# Shaping a minibinder against ribonuclease H

The binder covers a mixed surface of bacterial ribonuclease H: an extended stretch of strand and loop, and a neighboring helical face where greasy side chains lie among polar ones. The binder has 72 residues, with three helices and two strands.

Target sequence: MSRKFYVVWKGHSPGIYDSWEECKLQVEGFAGAEYKSFGSQEAATKAYRGDYEEQAGLIRAIARHSGESVNYEAIPEIIKDSIAVDGACSKNPGPMEYRGVDVMTGAEIFHVGPLDDGTNNVAEYLALIHALAFLKNTGNETTVVYSDSRTAQSWLRNRGHKSKLARTARNGKIFEMLERADRWIQSNPYYNRVLKWDTEKWGEIPADFDRK

Starting binder: QESRYEEFDMPGPNKEVIKAATKSMKEQGVSLAVQFQVVNAIMQIAGDRDVEVFMTIDKDTKEIIVRIFVKR

Predicted starting complex, target first:
């Protein structure tokens, strides 16, 4: 069976306890108490011993999605395990931004920008690289990436951008990002499929900025 | 909010910790948005230092809690 071990880092008496009742005595009434249960004594001992300094890196997330949803389950051609990316730029050059969303839920995964003096094609290329880099770093070789940009996909196949964007006093950051993106695609094999979003059949790409 | 794509390709023990954590999150049905959030937080807190990551789901609130511990 599962025996639980409780580590108390902050409480009346910090230590390792083998019952909830004992752990409760240490954290009840203690402002800022920190504790956690573990399934083995070895895990609890490692967590408590002095090899690791606790950083108060606590992430709370609710296990549900937000965002506007369209019922893509009714379209069997759409791959469910997928991310859609898109860029936006209102002028050429102008403020640009890009984002990625989970296709089936509409939940925003990342959003970058606005950045000064970019272009739509630059934003869409950076969006593709950002999604691929995230998937690579997390060991995900199966999630599909959708883009509605033929240009961005062409630059991806070229293993580098071919933007004609001129340098300005304001867009050095964008050029830094482009240089890093090019180095990334040239140095990193990836296996995730990059597919074109079929706007004529499926409507606007889920990451489209008019949907917000 | 700036892109951190080069931080996703960082070598060393945190790369393997991140891969293990995201594999576990994916197997438990955690969304890609939360996975991205966790990865960014790990990288921001750890910098160049090794970390340990512990994740739990609170059965009452359905809240996913991720604790990040940095090696001294």
């Amino acid at each position: 069976m599962s025996r639980k071990f409780y580590v108390v880092w902050k409480g009346h008496s910090p230590g390792i306890y083998d019952s909830w009742e004992e752990c409760k005595l240490q954290v009840e009434g203690f402002a800022g108490a920190e504790y956690k249960s573990f399934g083995s004594q070895e895990a609890a001992t490692k967590a408590y011993r002095g090899d690791y300094e606790e950083q108060a890196g606590l992430i709370r997330a609710i296990a549900r999605h937000s965002g506007e949803s369209v019922n893509y389950e009714a379209i069997p051609e759409i791959i469910k395990d997928s991310i859609a990316v898109d860029g936006a730029c209102s002028k050429n050059p102008g403020p640009m931004e890009y984002r990625g969303v989970d296709v089936m839920t509409g939940a925003e995964i990342f959003h970058v920008g606005p950045l000064d003096d970019g272009t739509n094609n630059v934003a869409e290329y950076l969006a593709l690289i950002h999604a691929l880099a995230f998937l690579k770093n997390t060991g995900n070789e199966t999630t599909v990436v959708y883009s509605d940009s033929r240009t961005a996909q062409s630059w991806l196949r070229n293993r580098g951008h071919k933007s004609k964007l001129a340098r300005t006093a304001r867009n050095g950051k964008i050029f830094e990002m482009l240089e890093r993106a090019d180095r990334w695609i040239q140095s990193n094999p990836y296996y995730n499929r990059v597919l074109k979003w079929d706007t004529e059949k499926w409507g606007e790409i889920p990451a489209d900025f008019d949907r917000k | 909010q700036e892109s951190r794509y080069e931080e996703f390709d960082m070598p060393g023990p945190n790369k393997e910790v991140i891969k293990a954590a995201t594999k576990s999150m994916k197997e438990q049905g955690v969304s890609l948005a939360v996975q991205f959030q966790v990865v960014n937080a790990i990288m921001q807190i750890a910098g160049d230092r090794d970390v340990e990551v512990f994740m739990t789901i609170d059965k009452d609130t359905k809240e996913i809690i991720v604790r990040i511990f940095v090696k001294r």

All structures and outcomes here come from a structural model and remain plausible predictions, untested by experiment. Each candidate makes substitutions in the running best, initially the starting binder.

## Val66→Ala

Q: Val66, in the binder's second strand, rests against target Ile59, and their backbones hydrogen-bond. Would one expect the Val66→Ala variant to bind less well than the running best?

A: No, it is expected to bind better, and Ala66 is kept. Both interactions survive, while binder Ile45 gains contact with target Ala56. A smaller side chain may let the surfaces settle together.

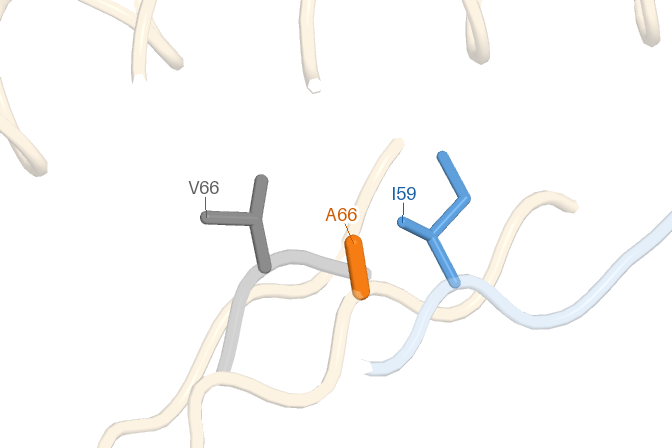
Val66→Ala beside target Ile59, with the old side chain gray, the new one orange and target residues blue. Here and below, any dashes link polar atoms that lie close in one sampled model; a bond that most other predictions lack is treated as absent in the text.

## Phe36→Tyr

Q: Phe36, in the third helix, packs against target Ile109, Phe110 and Phe134. Does Phe36→Tyr improve predicted binding?

A: Yes, predicted binding goes up, and Tyr36 stays. The ring keeps its neighbors and adds a hydrogen bond to target His130. The hydroxyl probably satisfies a polar partner at the rim of this greasy patch.

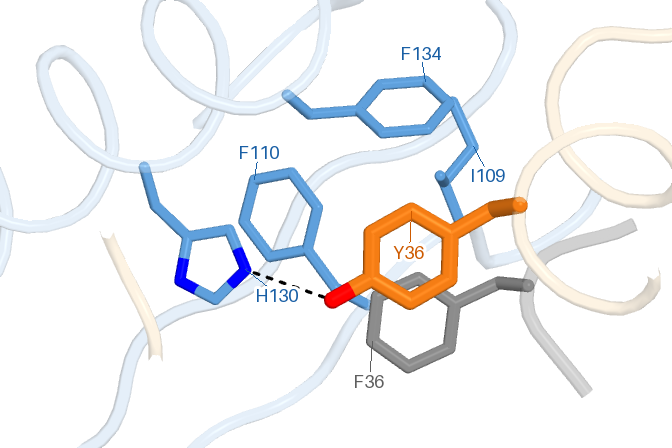
Phe36→Tyr among target Ile109, Phe110, His130 and Phe134.

## Met10→Lys, Leu32→Val and Arg72→Gly

Q: Loop residue Met10 touches target Asn137, third-helix Leu32 lies on target Ile83 and Ile109, and terminal Arg72 forms a salt bridge with target Glu53. Predict the consequence of Met10→Lys, Leu32→Val and Arg72→Gly together.

A: Engagement is predicted to weaken, so the set is dropped. Val32 keeps both isoleucine contacts and adds a backbone hydrogen bond to target Asp102, but Lys10 and Gly72 have no lasting partners. The lost salt bridge may matter, though no substitution can be singled out.

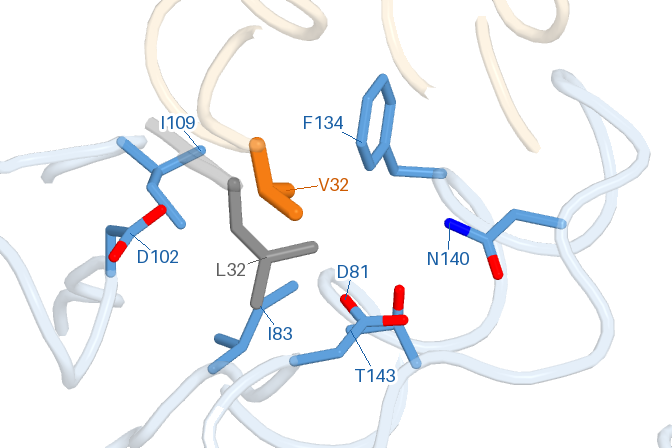
Leu32→Val near target Ile83, Asp102, Ile109 and Phe134.

## Met10→Phe

Q: Met10 still leans on target Asn137. Is the Met10→Phe variant predicted to bind worse than the running best?

A: No, it is predicted to be about equivalent, and Met10 remains. Phe10 makes no consistent contact, which suggests that methionine's contact contributes little.

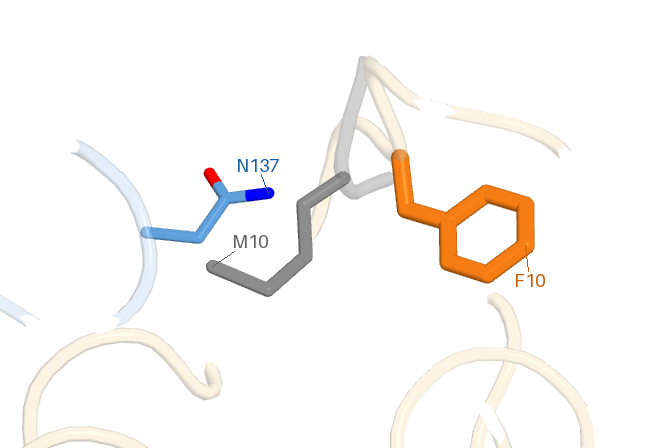
Met10→Phe near target Asn137.

## Asp9→Glu, Gln37→Glu and Phe69→Tyr

Q: Loop residue Asp9 forms a salt bridge with target Arg180. Third-helix Gln37 grazes target Ala61 and Ile62, and second-strand Phe69 only brushes residues including target Tyr52 and Glu54. Would one expect the variant with Asp9→Glu, Gln37→Glu and Phe69→Tyr to bind less well?

A: No, better binding is predicted, and all three carry forward. Glu9 trades the salt bridge for packing on target Trp184 and a hydrogen bond to target Asn188, while Glu37 remains peripheral. Tyr69 settles against target Arg49, Tyr52, Glu54 and Gln55, hydrogen-bonding to the last. Longer reach at positions 9 and 69 may help, but the credit belongs to the set.

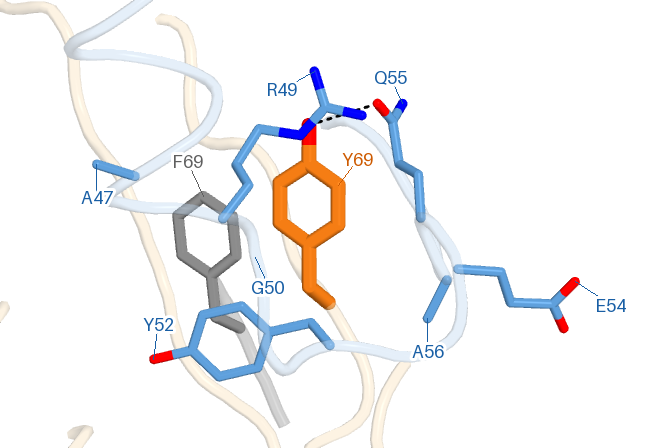
Phe69→Tyr beside target Arg49, Tyr52, Glu54 and Gln55.

## Tyr5→Asn, Val34→Phe and Glu37→Gln

Q: First-helix Tyr5 packs on target His130. In the third helix, Val34 meets target Ala63 and Glu37 skims target Ala61. Do Tyr5→Asn, Val34→Phe and Glu37→Gln improve predicted binding?

A: No, this candidate is predicted to bind worse and is set aside. Asn5 merely grazes target Arg180, Phe34 lies on target Ile59 and Ala61, and Gln37 stays marginal. Losing the ring at 5 or adding bulk at 34 could be responsible.

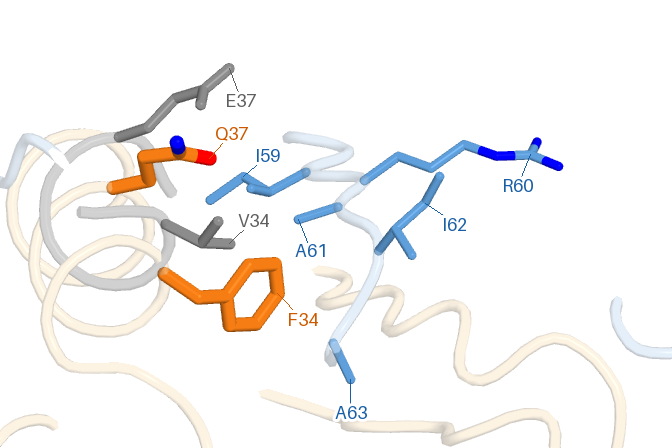
Val34→Phe and Glu37→Gln along target Ile59 through Ala63.

## Glu7→Ile and Arg49→Lys

Q: First-helix Glu7 and loop residue Arg49 of the binder make glancing contact with target Arg180 and Ala56, respectively. Predict the consequence of Glu7→Ile with Arg49→Lys.

A: Little change in engagement is predicted, so neither is adopted. The binder shifts position, with Ile7 reaching target Trp20 and Lys49 left without a partner. Binder Tyr5 leaves target His130, so gains and losses may cancel.

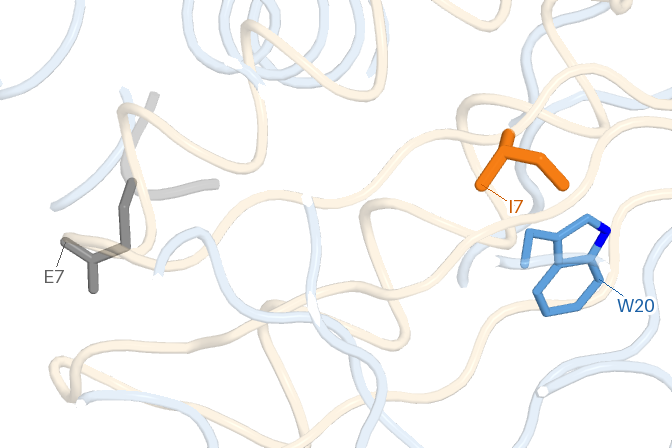
Glu7→Ile near target Trp20, with the old binder overlaid on the new pose.

## Asn14→Thr

Q: Asn14, in the second helix, has no stable contact with the target. Is the Asn14→Thr variant predicted to bind worse?

A: Yes, it is predicted to be worse, and Asn14 stays. Thr14 finds no partner either, so direct contacts do not explain the result. Binder Lys19 leaves target Thr138 and Gly139, hinting at an indirect effect on this helix.

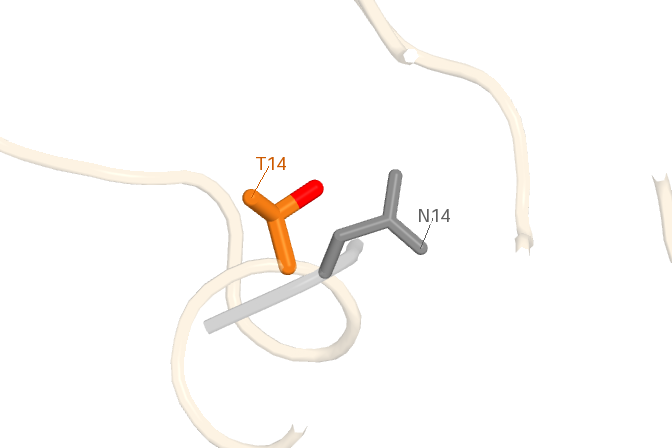
Asn14→Thr, with no target residue close enough to draw.

## Phe8→Ile

Q: First-helix Phe8 nestles among target Ile129, His130, Ala133, Arg180, Ala181 and Trp184, with a backbone hydrogen bond to Trp184. Would one expect the Phe8→Ile variant to bind less well?

A: Yes, it is predicted to bind much more weakly, and Phe8 is retained. Ile8 leaves that pocket, instead touching target Asn137 and hydrogen-bonding to it through the backbone. A branched side chain apparently cannot replace the broad, flat ring.

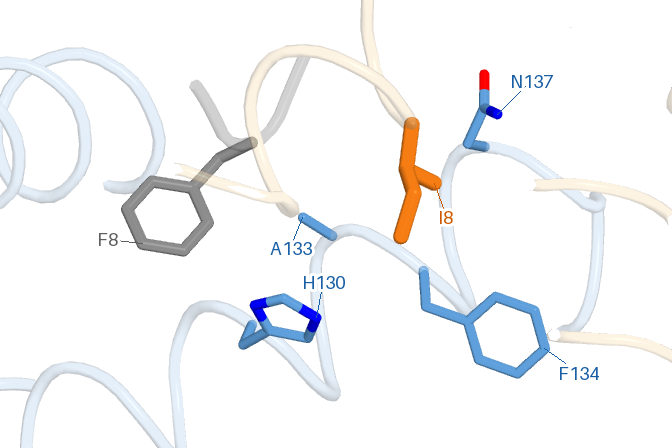
Phe8→Ile near target His130, Ala133, Phe134 and Asn137, with the old binder overlaid on the new pose.

## Ala33→Lys

Q: Ala33, in the third helix, sits against target Ile109. Does Ala33→Lys improve predicted binding?

A: No, predicted binding falls sharply, so Ala33 stays. Lys33 loses Ile109, instead packing on target Ala107 and hydrogen-bonding to the backbone of target Glu108. That bond probably cannot repay the cost of putting a long, charged chain in a close hydrophobic fit.

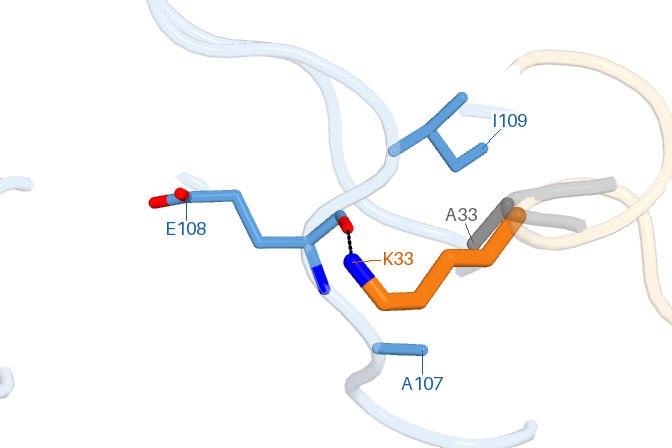
Ala33→Lys beside target Ala107, Glu108 and Ile109.

## Val39→Arg

Q: Val39, further along that helix, packs on target Thr138. Predict the consequence of Val39→Arg for target engagement.

A: Engagement is predicted to be far weaker, and the substitution is discarded. The model cannot place this binder reliably, so its contacts are unknown. Arginine may be too large and charged for the space valine fills.

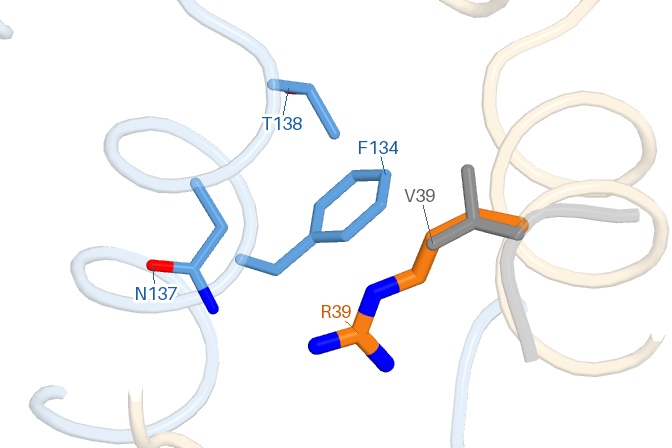
Val39→Arg near target Phe134, Asn137 and Thr138.

## Lys26→Arg

Q: Second-helix Lys26 forms a salt bridge with target Asp81 and a hydrogen bond to target Thr142. Is the Lys26→Arg variant predicted to bind worse?

A: No, it is predicted to be better, and Arg26 joins the running best. It gives up both interactions to lie against target Asn140, while binder Lys19 gains contact with target Asn137. Arginine's flat tip may suit this loop, though the contacts alone do not clearly explain the gain.

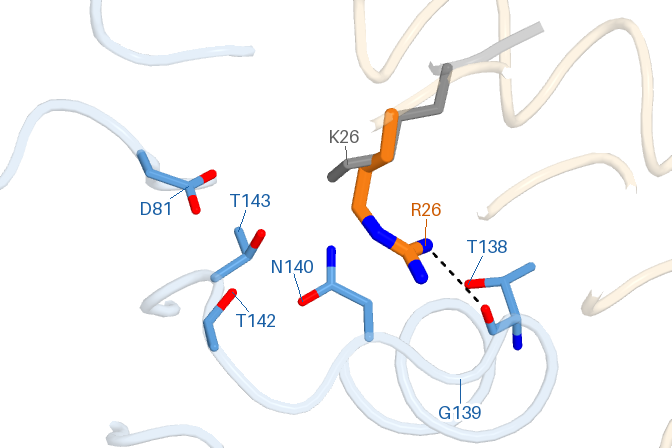
Lys26→Arg near target Asp81, Thr138, Gly139, Asn140 and Thr142.

## Phe8→Asp

Q: Phe8 still occupies the pocket that includes target His130 and Trp184. Would one expect the Phe8→Asp variant to bind less well?

A: Yes, it is predicted to bind more weakly, and Phe8 again stays. Asp8 only brushes target Asn188. Like isoleucine, it leaves the pocket, suggesting that the ring matters. The contacts do not explain why isoleucine suffers the larger predicted loss.

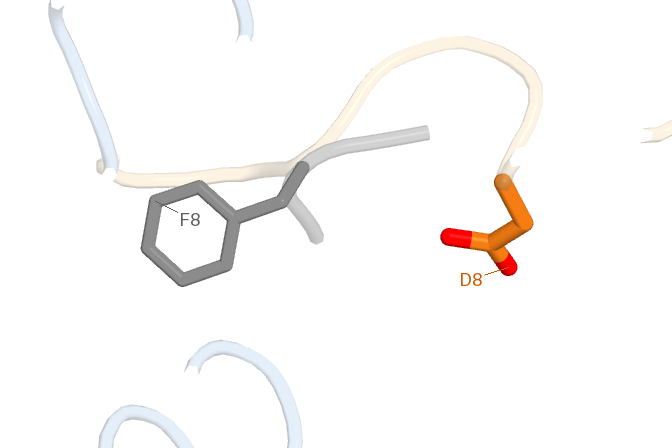
Phe8→Asp, with the old binder overlaid on the new pose and no target residue near enough to draw.

## Ile64→Gln

Q: Second-strand Ile64 shares a backbone hydrogen bond with target Ala61. Does Ile64→Gln improve predicted binding?

A: No, it is predicted to bind worse and is dropped. The bond disappears, and Gln64 only skims target Ile59, Arg60 and Ala61. Side chains that branch next to the backbone favor strands, so glutamine may loosen the pairing.

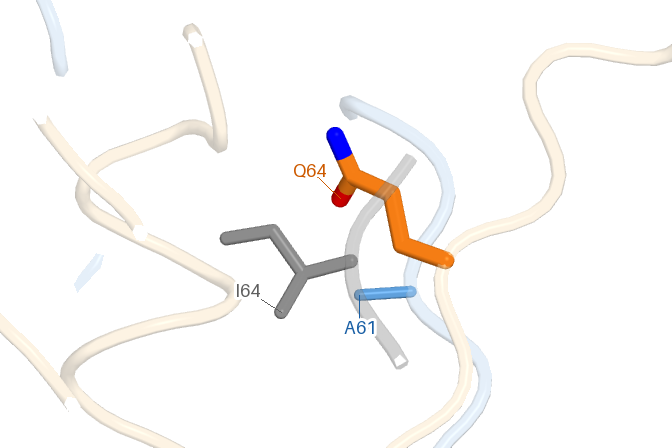
Ile64→Gln beside target Ala61.

## Thr22→Gly and Ile64→Val

Q: Second-helix Thr22 packs on target Thr138 and hydrogen-bonds to its backbone, while Ile64 pairs with target Ala61. Predict the consequence of Thr22→Gly with Ile64→Val.

A: Engagement is predicted to strengthen, and both are kept. Gly22 hardly reaches Thr138, while Val64, branched like isoleucine, preserves the backbone bond. Binder Leu32 and Gln35 gain contact with target Phe134, although binder Phe8 loses part of its pocket. Smaller side chains may let the helices reseat, but neither substitution is tested alone.

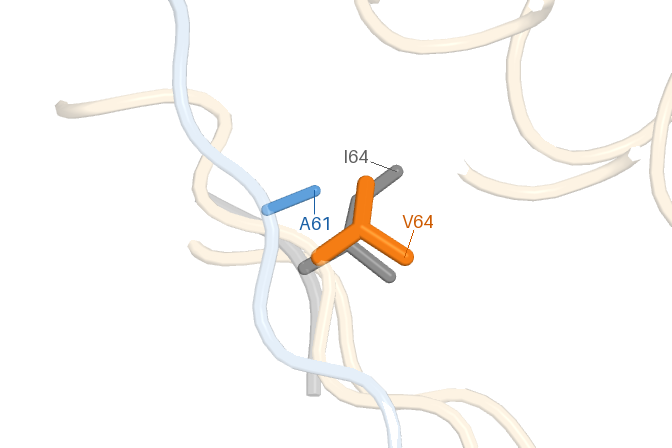
Ile64→Val beside target Ala61.

## What this target wants

The best design overall carries Asp9→Glu, Thr22→Gly, Lys26→Arg, Phe36→Tyr, Gln37→Glu, Ile64→Val, Val66→Ala and Phe69→Tyr. It is predicted to bind far better than the start, with a confidently modelled interface.

Final binder: QESRYEEFEMPGPNKEVIKAAGKSMREQGVSLAVQYEVVNAIMQIAGDRDVEVFMTIDKDTKEVIARIYVKR

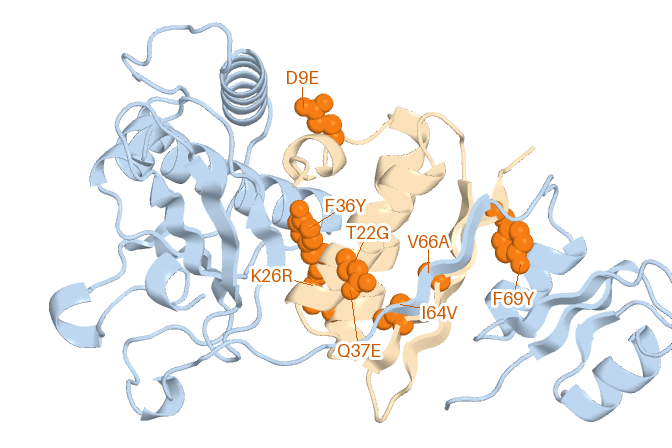
The final complex, with the target pale blue, the binder pale orange and side chains that differ from the start as orange spheres.

The predictions favor a binder strand that pairs with the target's backbone from Asp51 to Ala61. It suits valine or isoleucine at binder position 64 and a small alanine at 66. Tyr69 adds a hydrogen bond to target Gln55, though its benefit is not isolated.

On the helical side, the predictions favor aromatic anchors: binder Phe8 against target His130 and Phe134, and binder Tyr36 against target Ile109, Phe110 and Phe134, hydrogen-bonded to His130. Around them, they favor compact nonpolar residues at binder positions 33 and 39, and arginine at 26 beside target Asn140.

They argue against removing the ring at 8, putting long, charged side chains at 33 or 39, placing glutamine at 64, or assuming that a residue away from the target, such as binder Asn14, is free to change.